Minibinder variants against an Lrp/AsnC family transcriptional regulator

The target was a bacterial Lrp/AsnC family transcriptional regulator.

Target sequence: MIDEIDAKILQILQTDGRISNVDIARTLGMAPSGVLARRRRLEREGIIQGYEARVDPRPLGLGLMTFIQVKTDEPVGQTGAGREMAALSEIQEVHFIAGEFNYLLKARVTGTDGLTRLLERMGAISTVRDTRTTLVLDTIKEGLALGFGEPGTRPQGSRRKSSGTQD

Starting binder: GLPPRRQRRLAMSEKFLRNAARNFQEQIEDVERMIAENAGDEKYVAYLRRLLAELKEVHADLVGLIVKFLERVAAEKAAAS

Modelled complex:
Amino acid sequence: MIDEIDAKILQILQTDGRISNVDIARTLGMAPSGVLARRRRLEREGIIQGYEARVDPRPLGLGLMTFIQVKTDEPVGQTGAGREMAALSEIQEVHFIAGEFNYLLKARVTGTDGLTRLLERMGAISTVRDTRTTLVLDTIKEGLALGFGEPGTRPQGSRRKSSGTQD
Amino acid sequence: GLPPRRQRRLAMSEKFLRNAARNFQEQIEDVERMIAENAGDEKYVAYLRRLLAELKEVHADLVGLIVKFLERVAAEKAAAS
């Protein structure tokens, strides 16, 4: 259960994970102890899954990002190839998808040589049959921050449907 | 000789590499067509030429791997006999 205050704390933390409870409390007009209690609960419940640095991949030589669709010959409902691909350090995301291909991957490699080596390693997985690779030439936006649409945070007194009265 | 499972993996790796190379070759052809169709849009053509260069580089690498793979398999078969 996430109330309006929890949602505001989560949005602040998604922008600055290093922010102090005192600064969050000042922003929200509440006591720091209240922020701490909520933050600990959100962490304990697994709503806050962790804190991580965002790292610029270019100085590390990891400037080439690709999306790879993978076709496999696994029995229906099995995702063993997905788990094997997820174990490859170049692969940041593995999604089981609908359609002709079975998986969509996000991978980051050390250039075209790195991509070639990744494709070779994927081909060594016994159930992997085919790939379609899309090279990313420029990333305009990338991140993990959620925009949770504020379905419970619409301004009070603002009604799109003009019922005339609030029941 | 190689165990039957390893022989099957080698054959699957060759097919996988050939399919991957074909995928890049098809994209190369598509991008070349797009460049020709959009010749008046200089920014878009520059973007497409960069994409084309990357596609060609990967394709060439994959073709090279297929050749090396076939040479390795042939050498391993000769050593096993």

All structures and binding effects described here are predictions, not experimental measurements.

1. The first round combined Glu54→Asp + Leu62→Tyr in the binder's second helix. Glu54 only grazed target Thr112, Leu135 and Leu137, and Leu62 lightly brushed target Thr116 and Leu119. Predicted affinity was lower than for the starting design, and the variant could not be placed reliably on the target. Tyrosine may have been too bulky, or aspartate may have weakened the helix, but neither mutation was tested alone.

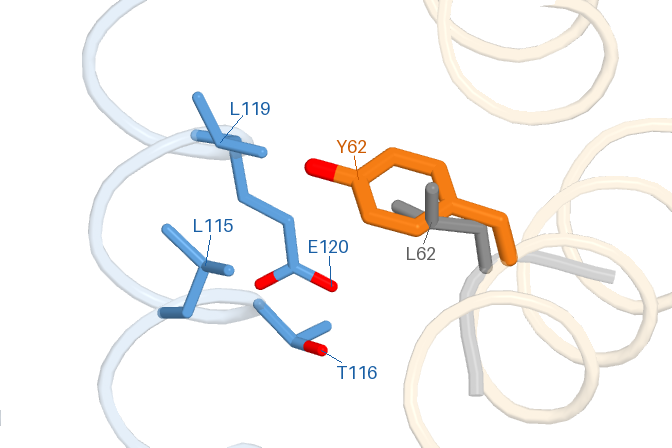
Leu62→Tyr beside target Leu115, Thr116, Leu119 and Glu120, with the old side chain in gray, the new one in orange and target residues in blue. Here and below, any dashes link polar atoms that lie close in one sampled model; some don't hold up in repeat predictions, and the text doesn't count them.

2. Phe16→Asn changed a first-helix residue whose ring lay against target Leu119, Met122, Gly123, Val128 and Thr131. The variant scored below the starting design. Its binding position was uncertain, but a small polar amide probably could not replace the ring on this largely nonpolar patch.

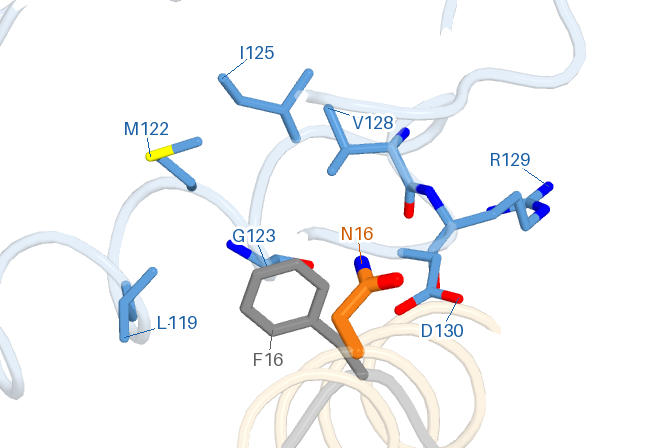
Phe16→Asn, overlaid on the starting design's pose, among target Leu119, Met122, Gly123 and Val128.

3. In the second helix, Glu57→Gln neutralized a side chain that touched and hydrogen-bonded to target Thr112. Predicted binding was essentially unchanged, and the mutation was not kept. Gln57 still rested on Thr112 without the hydrogen bond, suggesting that neither the bond nor the charge contributed much.

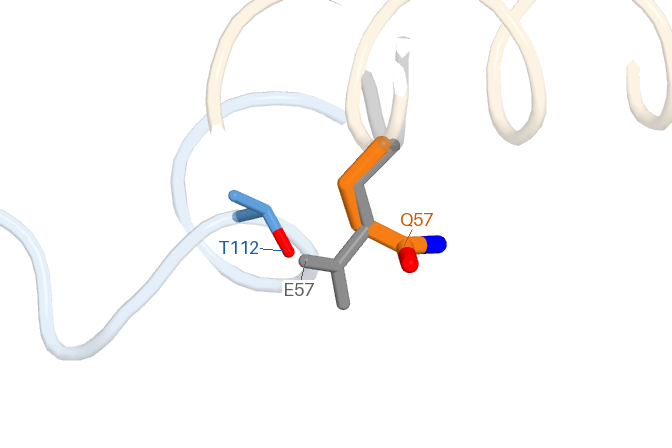
Glu57→Gln next to target Thr112.

4. Asn23→Tyr replaced a first-helix residue that lay against target Arg132 and hydrogen-bonded to the backbone of target Thr133. It scored about level with the starting design, which stayed in place. Tyrosine kept the Arg132 contact but lost the bond. Either that bond was worth little, or the ring's broader surface made up for it.

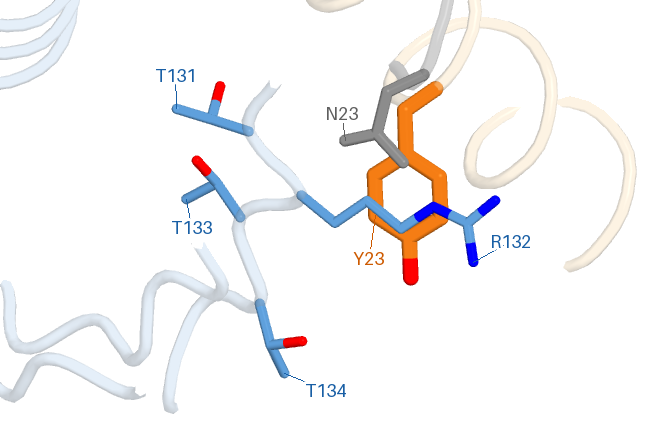
Asn23→Tyr alongside target Thr131, Arg132, Thr133 and Thr134.

5. Glu57→Asp returned to the binder's hydrogen bond with target Thr112, this time keeping the charge and shortening the side chain. Predicted affinity hardly moved, so Glu57 stayed. Like glutamine, aspartate touched Thr112 without bonding to it, further evidence that this bond was dispensable.

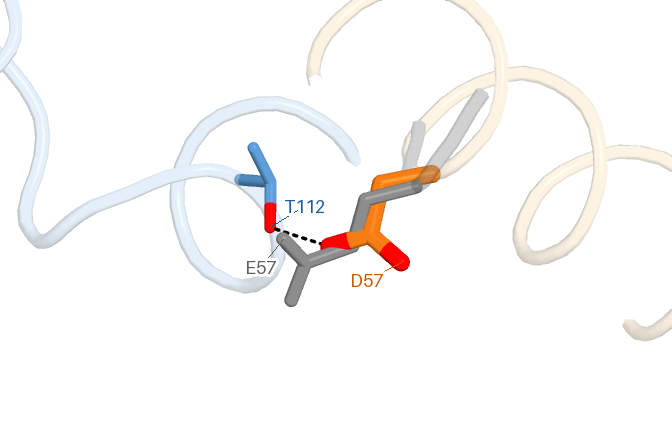
Glu57→Asp next to target Thr112.

6. Phe24→Tyr added a hydroxyl to a first-helix ring that sat against target Leu119 and Thr133. Predicted binding was reduced relative to the starting design. No dependable pose emerged, though one plausible cause is the cost of burying a hydroxyl without a hydrogen-bond partner.

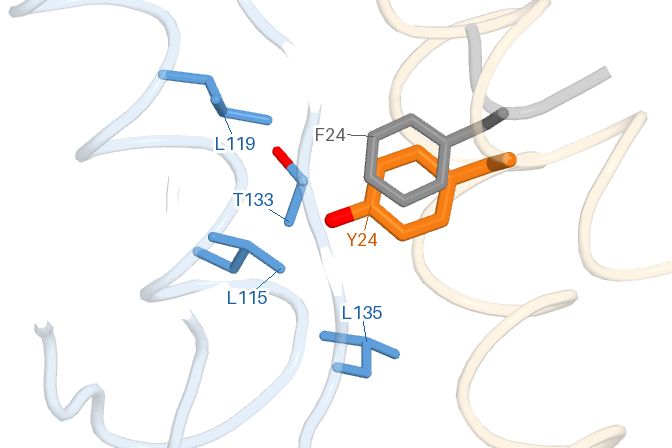
Phe24→Tyr among target Leu115, Leu119, Thr133 and Leu135.

7. Asp61→Gly removed a second-helix carboxylate that contacted target Thr116 and sat close to target Asp113. Predicted affinity rose sharply, making this the best design so far. Gly61 only skimmed Thr116, while binder Phe16 gained contact with target Arg129. Since glycine offers little packing and generally destabilizes helices, relief of the repulsion between the two aspartates was the likeliest explanation.

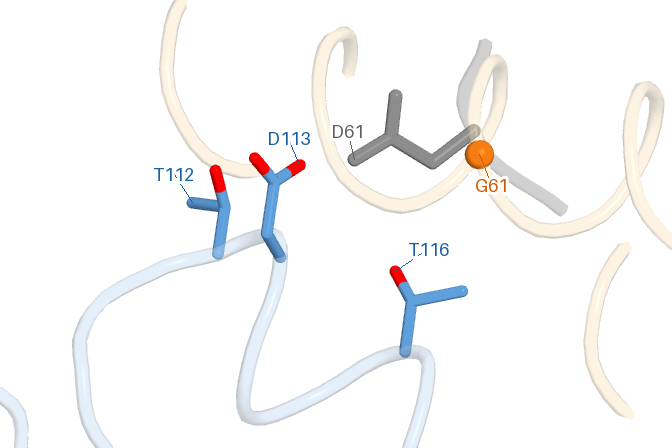
Asp61→Gly facing target Thr112, Asp113 and Thr116.

8. With Gly61 carried forward, Leu55→Ala + Leu65→Gln altered two second-helix leucines. Leu55 had rested on target Leu135, and Leu65 on target Thr116 and Glu120. The pair scored far below the best design so far and gave no trustworthy pose. Trimming Leu55 may have removed useful hydrophobic contact with the target's strand, but this round could not separate the two mutations.

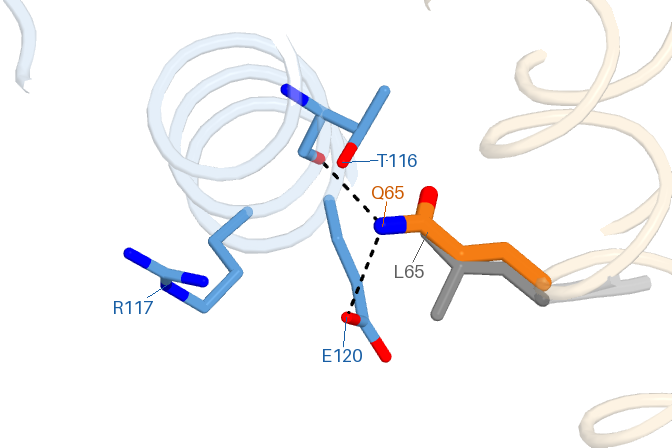
Leu65→Gln near target Thr116, Arg117 and Glu120.

9. Phe16→Ile + Leu55→Phe changed one hydrophobic residue on each helix. In the Gly61 design, Phe16 covered target Leu119, Gly123 and Val128 through Thr131, while Leu55 met target Leu135. Predicted affinity fell steeply. Ile16 reached only Gly123, Arg129 and Asp130, although Phe55 touched both Leu135 and target Leu137. Binder Ser13 and Asn19 gained hydrogen bonds, but binder Arg22 lost its salt bridge to Asp130, Leu51 left Leu135, and Phe24 traded Leu119 for target Leu115. Poorer coverage at position 16 would fit round 2, though the larger residue at 55 may also have hurt.

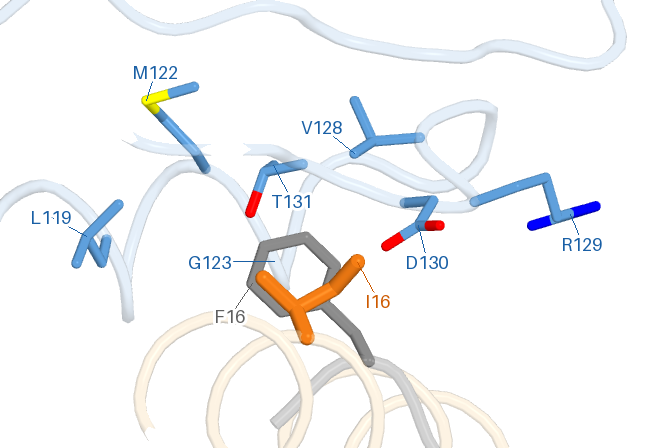
Phe16→Ile among target Leu119, Gly123, Val128, Arg129 and Asp130.

10. Phe16→Asn + Gly61→Thr replaced the ring spanning target Leu119 and Val128 and added a side chain where glycine had just brushed target Thr116. Predicted binding was greatly reduced against the Gly61 design, and the binder's placement was uncertain. Asn16 had already been harmful alone, so it probably explained at least part of the drop. The effect of threonine remained unknown.

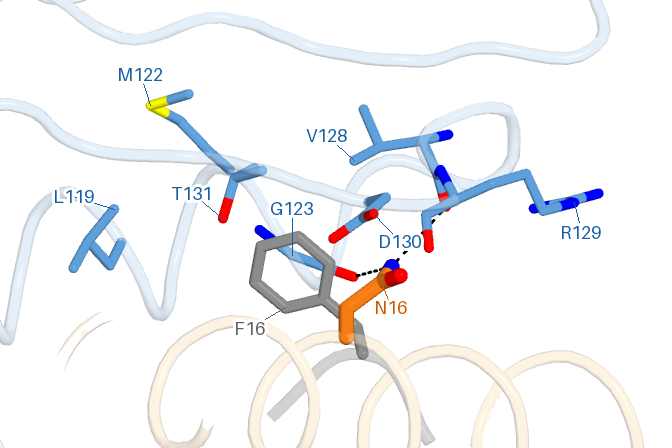
Phe16→Asn beside target Leu119, Met122, Val128 and Thr131.

11. Arg9→Glu + Leu65→Gln reversed the charge of a first-helix residue with no lasting target contact and put an amide where leucine had touched target Thr116 and Glu120. Predicted affinity was much higher, and both mutations joined Gly61 in the best design so far. The binder shifted, with Glu9 against target Ala124 and Gln65 against target Thr112, Asp113 and Thr116. Binder Ser13 and Lys15 gained hydrogen bonds to the backbones of target Glu120 and Arg129, respectively. In exchange, binder Arg22 lost its salt bridge to target Asp130, Phe24 left target Leu119, and Gln27 lost its bond to the backbone of target Thr133. Glutamine plausibly suited its new polar neighbors, but it had also been part of the large loss in round 8. The gain may therefore have depended on Glu9, on retaining Leu55 or on the shifted pose as a whole.

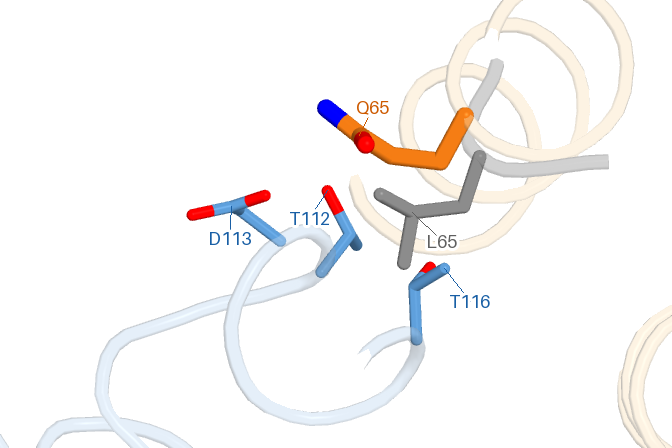
Leu65→Gln near target Thr112, Asp113 and Thr116, with the parent binder overlaid on the variant's pose.

12. Lys43→Asn changed a second-helix residue that made no consistent contact with the target. The variant scored about the same as the best design so far and was set aside. Asn43 also stayed off the interface, which probably explains the result, although binder Leu51 picked up a contact with target Asp138.

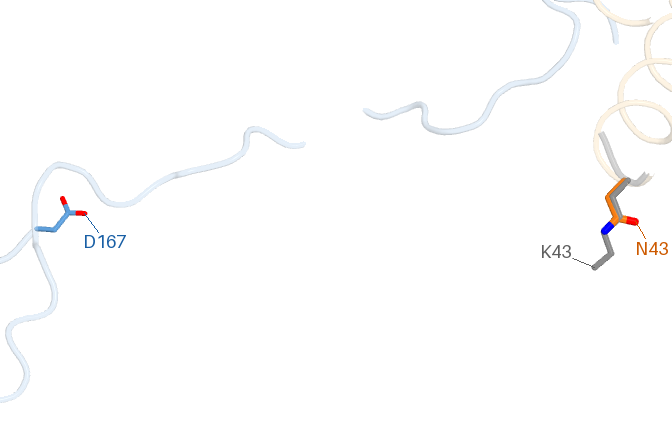
Lys43→Asn shown with target Asp167.

13. Arg8→Val + Phe24→Met altered two first-helix residues. Arg8 had leaned on target Ser126, and Phe24 on target Leu115, Thr133 and Leu135. Predicted affinity held roughly steady, and neither mutation was carried forward. Val8 made no persistent contact, and Met24 only grazed the two leucines. The contacts did not explain why these losses cost so little.

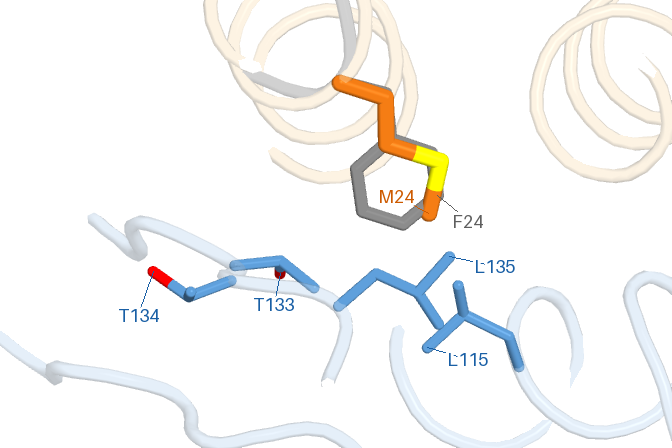
Phe24→Met among target Leu115, Thr133, Thr134 and Leu135.

14. Asn23→Asp put a charge on the binder residue that touched target Arg132 and Thr133 and hydrogen-bonded to the latter's backbone. Predicted binding was effectively unchanged, so Asn23 remained. Aspartate kept a backbone bond and added a salt bridge to Arg132. The cost of stripping water from the charge may have offset the attraction, and binder Glu26 already paired with that arginine in the best design so far.

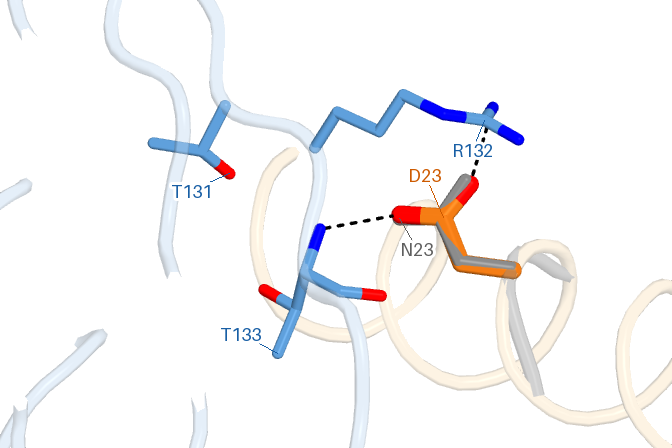
Asn23→Asp alongside target Thr131, Arg132 and Thr133.

15. Phe16→Asn + Phe24→Leu replaced two rings on the first helix. Phe16 had covered target Leu119, Met122, Gly123 and Val128 through Thr131, while Phe24 met target Leu115, Thr133 and Leu135. This variant scored below the best design so far. Asn16 hydrogen-bonded to Thr131 and the Leu119 backbone but touched only those residues, and Leu24 retained only Leu135. Binder Met12 and Val58 gained contacts with target Val128 and Thr112, respectively. These additions apparently could not replace the lost aromatic packing, and rounds 2 and 13 point to position 16 as the likelier cause.

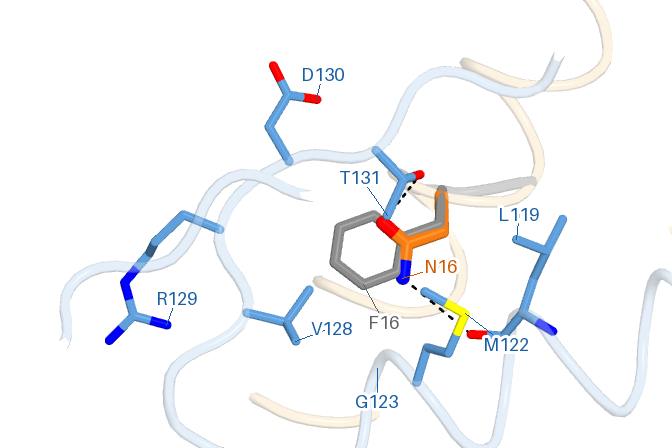
Phe16→Asn among target Leu119, Met122, Gly123 and Thr131.

The best design overall came from round 11. It carried Arg9→Glu + Asp61→Gly + Leu65→Gln, had a confidently modelled interface and scored far above the start in predicted binding.

Final binder: GLPPRRQRELAMSEKFLRNAARNFQEQIEDVERMIAENAGDEKYVAYLRRLLAELKEVHAGLVGQIVKFLERVAAEKAAAS

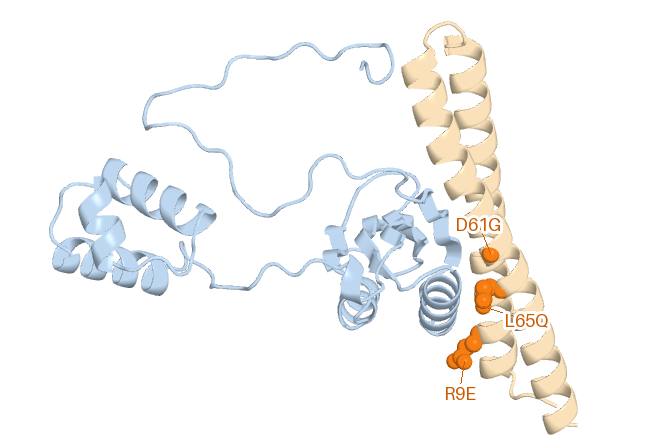
The final complex, with the target in pale blue, the binder in pale orange and the side chains that differ from the start as orange spheres.

Against this target, the predictions favor a broad aromatic side chain at binder position 16, spanning the patch around target Leu119, Met122, Gly123 and Val128. Every variant that lost Phe16 scored lower. Position 24 appears to prefer a nonpolar side chain: methionine was tolerated in a pair, whereas tyrosine reduced predicted binding. Leucine is the safer choice at 55, near target Leu135 and Leu137, although it was only ever changed alongside another residue.

The predictions also favor keeping negative charge at position 61 away from target Asp113, with glycine the only replacement tested alone. Glu9 and Gln65 are favored together, with Leu55 retained. In the resulting pose, binder Lys15, Asn19, Asn23 and Gln27 hydrogen-bonded to the target's strand backbone, while binder Glu26 and Arg72 formed salt bridges with target Arg132 and Glu120. Substitutions at 23, 43 and 57 made little difference, so the predictions favor preserving hydrophobic coverage and removing charge repulsion over fine-tuning single polar contacts.